A nanobody against a bacterial GIY-YIG domain protein

Target, a bacterial GIY-YIG domain-containing protein: MGTRQYWTYILVSGSGNAMYIGVTNDLERRIWEHRNGQGSEFARKYRATRLVYAEEYDNPNDAIAREKQLKGWRRERKNELVRTINPEFRDLMPSE

Starting nanobody (VHH): EVQLVESGGGLVQAGGSLRLSCVASGITISGRNMAWYRQPPGNERDWVATILSRRTVYADSVKGRFTVSRDNAKNTLYLQMNSLEPEDTATYYCWDARDEIWGQGTLVTVSS

Predicted structure:
Amino acid sequence: MGTRQYWTYILVSGSGNAMYIGVTNDLERRIWEHRNGQGSEFARKYRATRLVYAEEYDNPNDAIAREKQLKGWRRERKNELVRTINPEFRDLMPSE
Amino acid sequence: EVQLVESGGGLVQAGGSLRLSCVASGITISGRNMAWYRQPPGNERDWVATILSRRTVYADSVKGRFTVSRDNAKNTLYLQMNSLEPEDTATYYCWDARDEIWGQGTLVTVSS
Repeated sequence: MGTRQYWTYILVSGSGNAMYIGVTNDLERRIWEHRNGQGSEFARKYRATRLVYAEEYDNPNDAIAREKQLKGWRRERKNELVRTINPEFRDLMPSE
Repeated sequence: EVQLVESGGGLVQAGGSLRLSCVASGITISGRNMAWYRQPPGNERDWVATILSRRTVYADSVKGRFTVSRDNAKNTLYLQMNSLEPEDTATYYCWDARDEIWGQGTLVTVSS
């Protein structure tokens, strides 16, 4: 049986100055879309394409609630969250 | 209650291998962001590696030598450590980012 999977994720621009938070049911396709200019207008405008954080959920309401929570945080709080698992802000889905 | 318990530490010669385990209870680790940290004697806790869904990322000092994996059926996170060096001597901790929970740690000593 396929597992229903939802993600709350964070993208940053190359410089790290722009940050985009989103929700998806297909993380790999969504990141591909962002990298090919088919993501949100904000992410496209600021070239926020580097995946630095994601959380997986088995229902969409939890992912959406987390997205709302993260969007309410100050930037430094979000940076702290990312650093707990990705201190160097590396791309978690590098091109291969 | 949520609990993470590390095991598998011990004394190993330089060049050797060791596999650490982190067994979780009170949470299901599938899909969670989890990380390994280590604290060398008398030093700060340093990030070692992270697993995020099926993605892994490593500190430069361990890249190519350490591998993180998880077994969802056993609710266990693993750290396979190969080509161990004396500088890898530390207490190793697993970390669950969502609940901000640390394990109690397991000591790894690498002799020259």

The site on the target combined strand residues, including W7 and the run from Y53 to Y57, with helix residues such as L27, E28, L81, T84 and I85, and a loop bearing P87, R90, L92 and M93. Residues are numbered sequentially along each chain, without an antibody numbering scheme. All structures and effects on binding described here came from computational prediction, with no laboratory measurement behind them.

The starting nanobody met this site with its three complementarity-determining regions (CDRs) and part of its framework. Its N33, Y37 and T50 formed hydrogen bonds to the target backbone at A54, T84 and I85, respectively, while its W47 rested against target P87. Each round altered the working design, the best one found up to that point, and was judged against it.

In the first round, swapping L52P into the working design was predicted to impair binding. The nanobody's L52, in CDR2, had lain against target A54 and L92, and with proline the complex could no longer be modelled with confidence. Proline has less nonpolar reach than leucine and also restricts the backbone, and either property may have mattered.

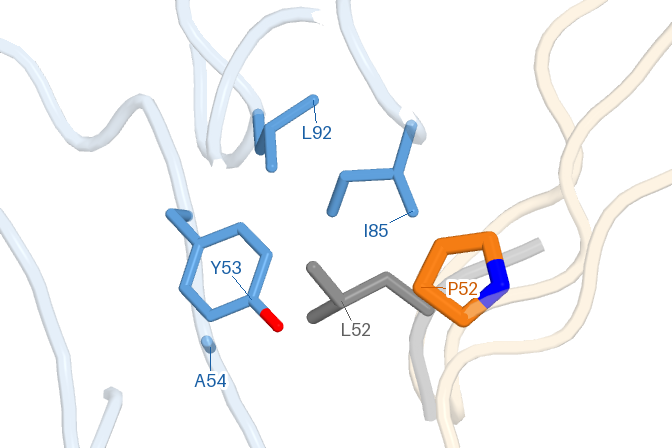
The L52P substitution, with the old side chain in gray, the new one in orange and target residues Y53, A54, I85 and L92 in blue. Throughout, dashed lines are the polar contacts of just the one model drawn; the description keeps to bonds found in a majority of the models.

The L52R substitution reduced predicted affinity for the target. No reliable pose emerged for the arginine variant. Arginine has ample length, but it would bring a charged group to the nonpolar surface of target A54 and L92, where shedding water is likely to be costly.

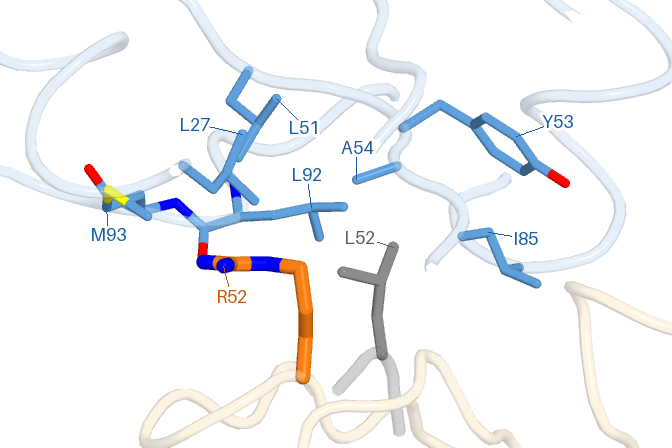
The L52R substitution, shown with target residues including L27, A54, I85, L92 and M93.

In the L52S variant, modelled recognition of the target was poorer than in the working design. The binding arrangement was again uncertain. Serine is small and polar and would probably leave the space beside target A54 and L92 unfilled. Together, the three replacements suggested that this position needed a hydrophobic side chain of about leucine's size, and leucine stayed.

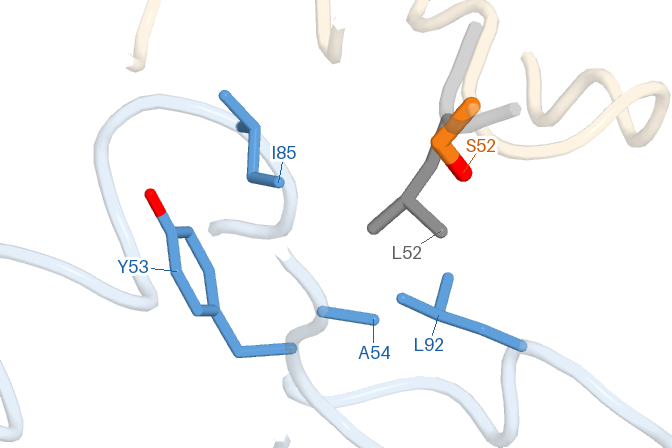
The L52S substitution, shown with target Y53, A54, I85 and L92.

Under S53N, the interface was predicted to become weaker. The hydroxyl of S53, also in CDR2, had formed a hydrogen bond with target E56. Asparagine can donate such bonds too, but the variant had no dependable placement on the target. Its larger amide may have been a poor fit for the geometry that served serine.

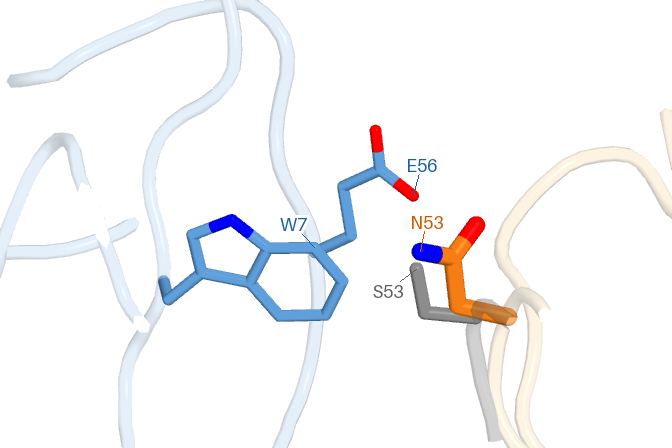
The S53N substitution, shown with target W7 and E56.

For the CDR2 pair T50G/S53R, the computed verdict was worse. The nanobody's T50 had both touched target I85 and hydrogen-bonded to its backbone, which glycine has no side chain to do. Arginine at position 53 might in principle have paired with target E56, but the model could not settle on a complex, and the loss could not be assigned to either substitution alone.

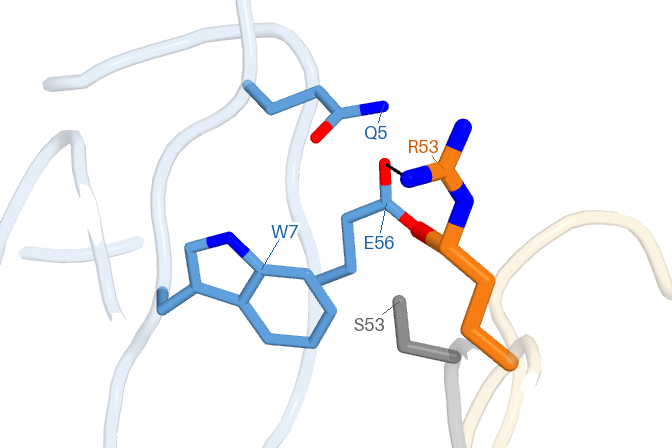
The S53R substitution from T50G/S53R, shown with target Q5, W7 and E56.

Predicted binding under R98G was impaired. In CDR3, R98 had leaned against the ring of target Y57, and the glycine variant gave no trustworthy pose. Removing the side chain would forfeit that contact and could also loosen the loop.

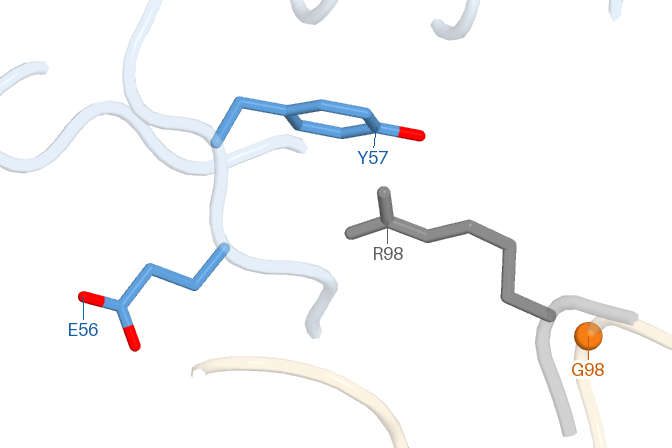
The R98G substitution, shown with target E56 and Y57.

Introduced into the working design, A35Q was expected to weaken binding. The nanobody's A35, at the end of CDR1, had only grazed target T84, and with glutamine the docking became uncertain. So light a contact did not necessarily mean spare room: a long polar side chain may have crowded the place where the target helix met the nanobody.

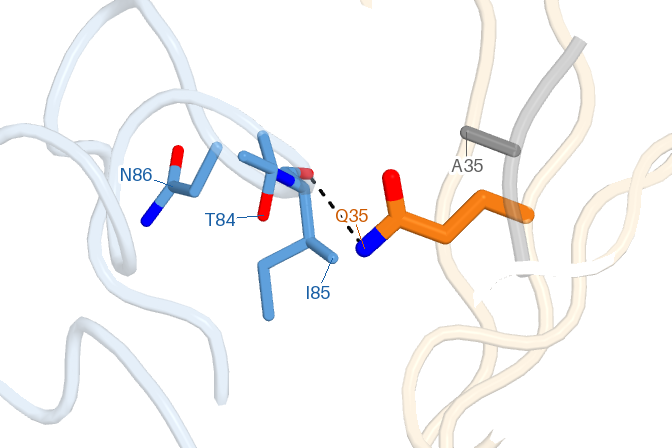
The A35Q substitution, shown with target T84, I85 and N86.

The T50L substitution lowered modelled affinity. Leucine could offer nonpolar surface to target I85, but it lacks the hydroxyl available to threonine for bonding to that residue's backbone. No convincing complex was obtained. Both variants lacking T50 had fared worse, consistent with a need for a compact hydrogen-bonding side chain here. The starting sequence remained the working design.

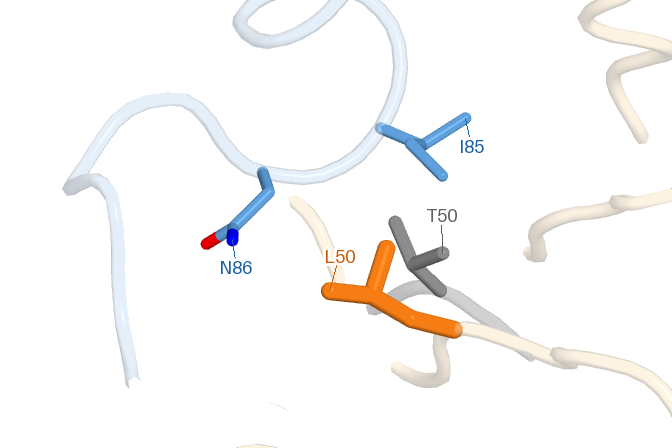
The T50L substitution, shown with target I85 and N86.

In the G31L variant, predicted recognition of the target was improved over the working design. Glycine at this CDR1 position had scarcely reached target E56, whereas leucine lay along target E56, Y57 and D58. Even acidic residues present nonpolar carbon atoms, and covering these along with the tyrosine plausibly outweighed the accompanying loss of contact between nanobody L52 and target L92. G31L was carried forward.

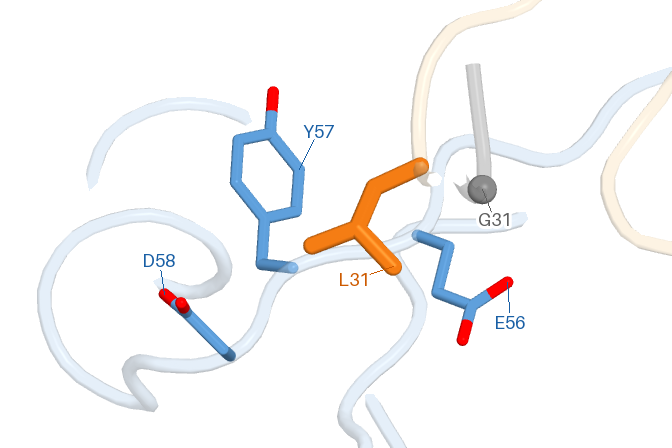
The G31L substitution, shown with target E56, Y57 and D58.

Under R55F/A97D, the modelled interface became stronger. In CDR2, R55 had formed a salt bridge with target E28, bonded to the backbone of target L92 and touched target M93. Phenylalanine gave up the polar interactions and settled against target L27, L92 and M93, a hydrophobic cluster well suited to an aromatic ring. In CDR3, A97 had only brushed its surroundings, while aspartate hydrogen-bonded to target Y53 and contacted target I85, although it sat near the like charge of target E55.

Elsewhere, nanobody L52 gained contacts with target I85 and L92, and nanobody S53 gained a hydrogen bond to target W7. This round could not divide the credit between the two substitutions, and both entered the working design.

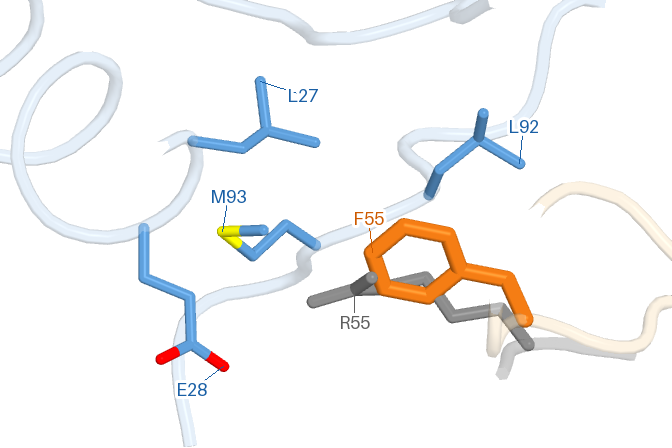
The R55F substitution from R55F/A97D, shown with target L27, E28, L92 and M93.

For D99A, the prediction came out better. Neither aspartate nor alanine at this CDR3 position made a lasting contact with the target, so direct contacts did not explain the gain. Nanobody W47 now reached target R90, and nanobody E100 formed a salt bridge with target R77, hinting at an indirect effect of loop shape or charge. D99A was kept.

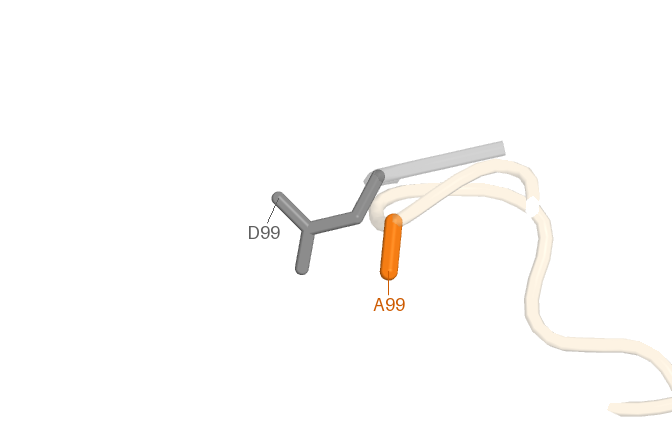
The D99A substitution, with no target residue near enough to be drawn.

Binding under R54K/R98F was computed to be impaired. In the working design, R54 of CDR2 formed a salt bridge with target E28, and lysine preserved it. By this stage, nanobody R98 had a salt bridge to target E55 and both touched and hydrogen-bonded to target Y57, despite the nearby positive charge of target R66. Phenylalanine held no steady contact in its place. Nanobody W47 and V57 also lost touch with target R90, and the bridge from nanobody E100 to target R77 disappeared. Position 98 seemed the likelier cause, in keeping with R98G, though the lysine was not tested alone.

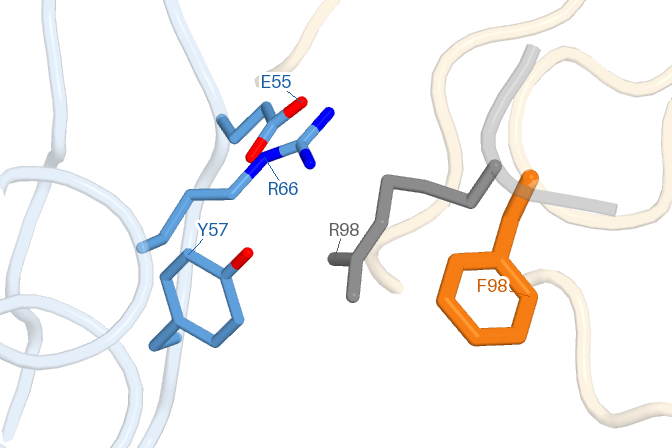
The R98F substitution from R54K/R98F, shown with target E55, Y57 and R66.

Placed in the working design, N33H/R54L was predicted to impair binding severely. In CDR1, N33 had hydrogen-bonded to target Y53 and to the backbone of target A54, an arrangement that a bulkier histidine ring might not reproduce. Leucine at position 54 could not keep the salt bridge with target E28. The variant had no credible pose, and either change or both could have been responsible.

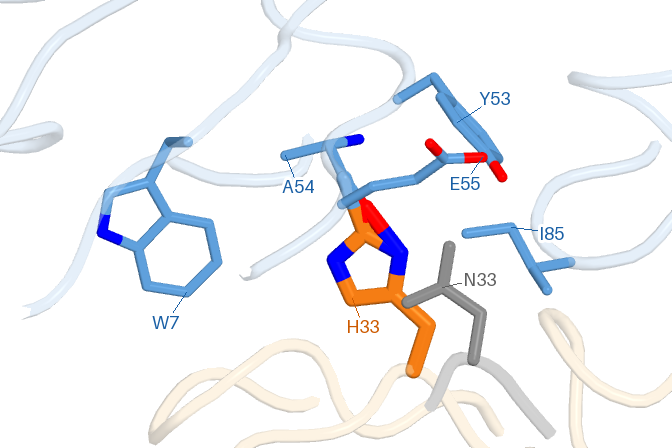
The N33H substitution from N33H/R54L, shown with target W7, Y53, A54, E55 and I85.

The D97Q substitution was roughly neutral with respect to predicted affinity. Like aspartate, glutamine hydrogen-bonded to target Y53 and lay against target L81 and I85. It also removed the like-charge pairing with target E55, rested on target Y53 and bonded to target T84 and the backbone of target L81. These gains may have been offset elsewhere, since nanobody W47 and L52 lost contact with target R90 and Y53, respectively, and nanobody R98 lost its hydrogen bond to target Y57. Aspartate was retained.

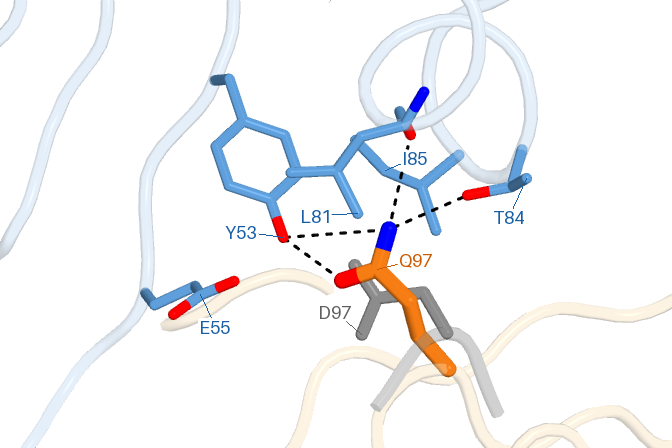
The D97Q substitution, shown with target Y53, E55, L81, T84 and I85.

In the D97G variant, computed recognition fell below that of the working design. Glycine kept neither the hydrogen bond to target Y53 nor the contacts with target L81 and I85. Relief of like-charge pairings and a new contact between nanobody V57 and target L92 did not compensate. The W47 and R98 interactions lost under D97Q were lost here too, so the difference probably lay at position 97 itself, which appeared to need a side chain that filled the space and bonded to target Y53, whether charged or neutral.

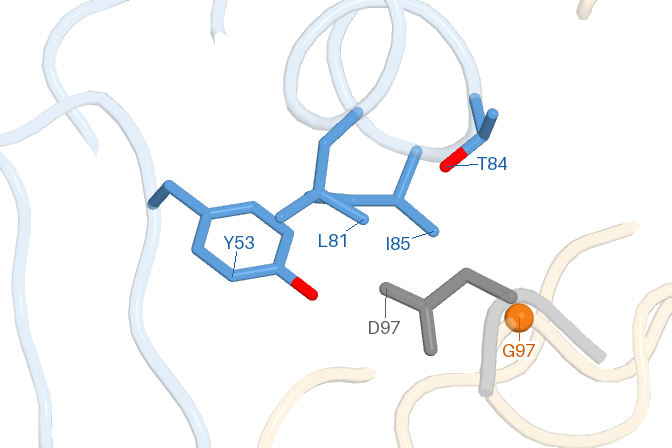
The D97G substitution, shown with target Y53, L81, T84 and I85.

Under S53K/R54F, the interface was predicted to become much weaker. Lysine formed a salt bridge with target E56 but gave up serine's hydrogen bonding to target W7. Phenylalanine exchanged arginine's salt bridge with target E28 for contact with target W7. Although nanobody R98 drew against target E55, nanobody L31 slipped from target Y57 and D58, and nanobody N33 lost its bond to target Y53. The two larger or differently shaped side chains may have displaced neighbouring CDR1, but their effects could not be separated.

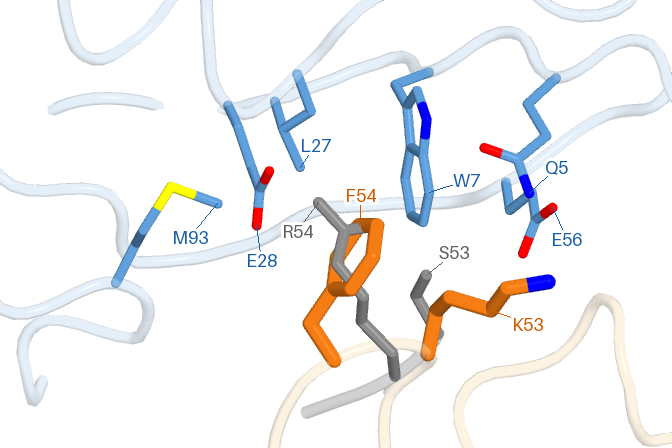
The S53K/R54F substitutions, shown with target residues including W7, E28 and E56.

For S30R/V57L, the computed call was better. In CDR1, S30 had made no stable contact, whereas arginine reached target D58 to form a salt bridge, while nanobody L31 lost its own contact with that residue. In CDR2, valine had touched target R90, and the longer leucine lay against target N86 and L92 instead. Added charge pairing and better nonpolar coverage were both plausible contributors, and the two substitutions were adopted together.

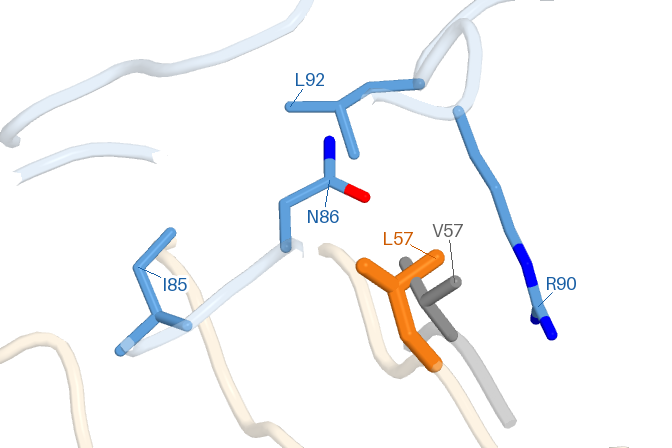
The V57L substitution from S30R/V57L, shown with target I85, N86, R90 and L92.

The best design overall thus carried S30R/G31L/R55F/V57L/A97D/D99A. Its interface was modelled with confidence, and it was predicted to bind far better than the starting nanobody.

Final nanobody: EVQLVESGGGLVQAGGSLRLSCVASGITIRLRNMAWYRQPPGNERDWVATILSRFTLYADSVKGRFTVSRDNAKNTLYLQMNSLEPEDTATYYCWDDRAEIWGQGTLVTVSS

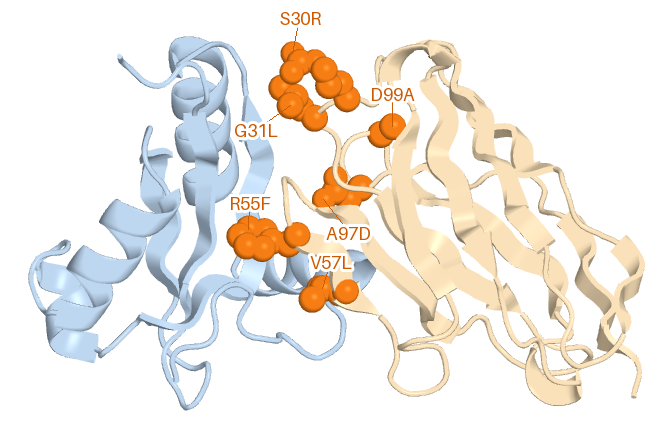
The whole final complex, with the target in pale blue, the nanobody in pale orange and side chains that differ from the start as orange spheres.

For this target, the predictions favored hydrophobic side chains over the patch formed by target L27, A54, I85, L92 and M93, supplied by nanobody L52, F55 and L57. They also favored compact hydrogen-bonding residues, with nanobody N33 facing target Y53 and A54, T50 facing the backbone of target I85, and S53 facing target W7 and E56. Along the largely acidic stretch from target E55 to D58, the preferred design placed leucine at position 31 and arginines at 30 and 98, while either aspartate or glutamine at 97 served target Y53. Nanobody Y37, W47, Y58, D60 and W95 held target T84, P87 and R90, though none of them was varied.

The predictions argued against proline, serine or arginine at nanobody position 52, larger side chains at 35, 50 and 53, glycine at 97, and loss of the arginine at 98. Replacing nanobody N33 or R54 also looked risky, although those changes were seen only in pairs. A new salt bridge was no guarantee of better predicted binding, and the favored designs were those that added contacts while leaving the existing hydrogen-bond network largely in place.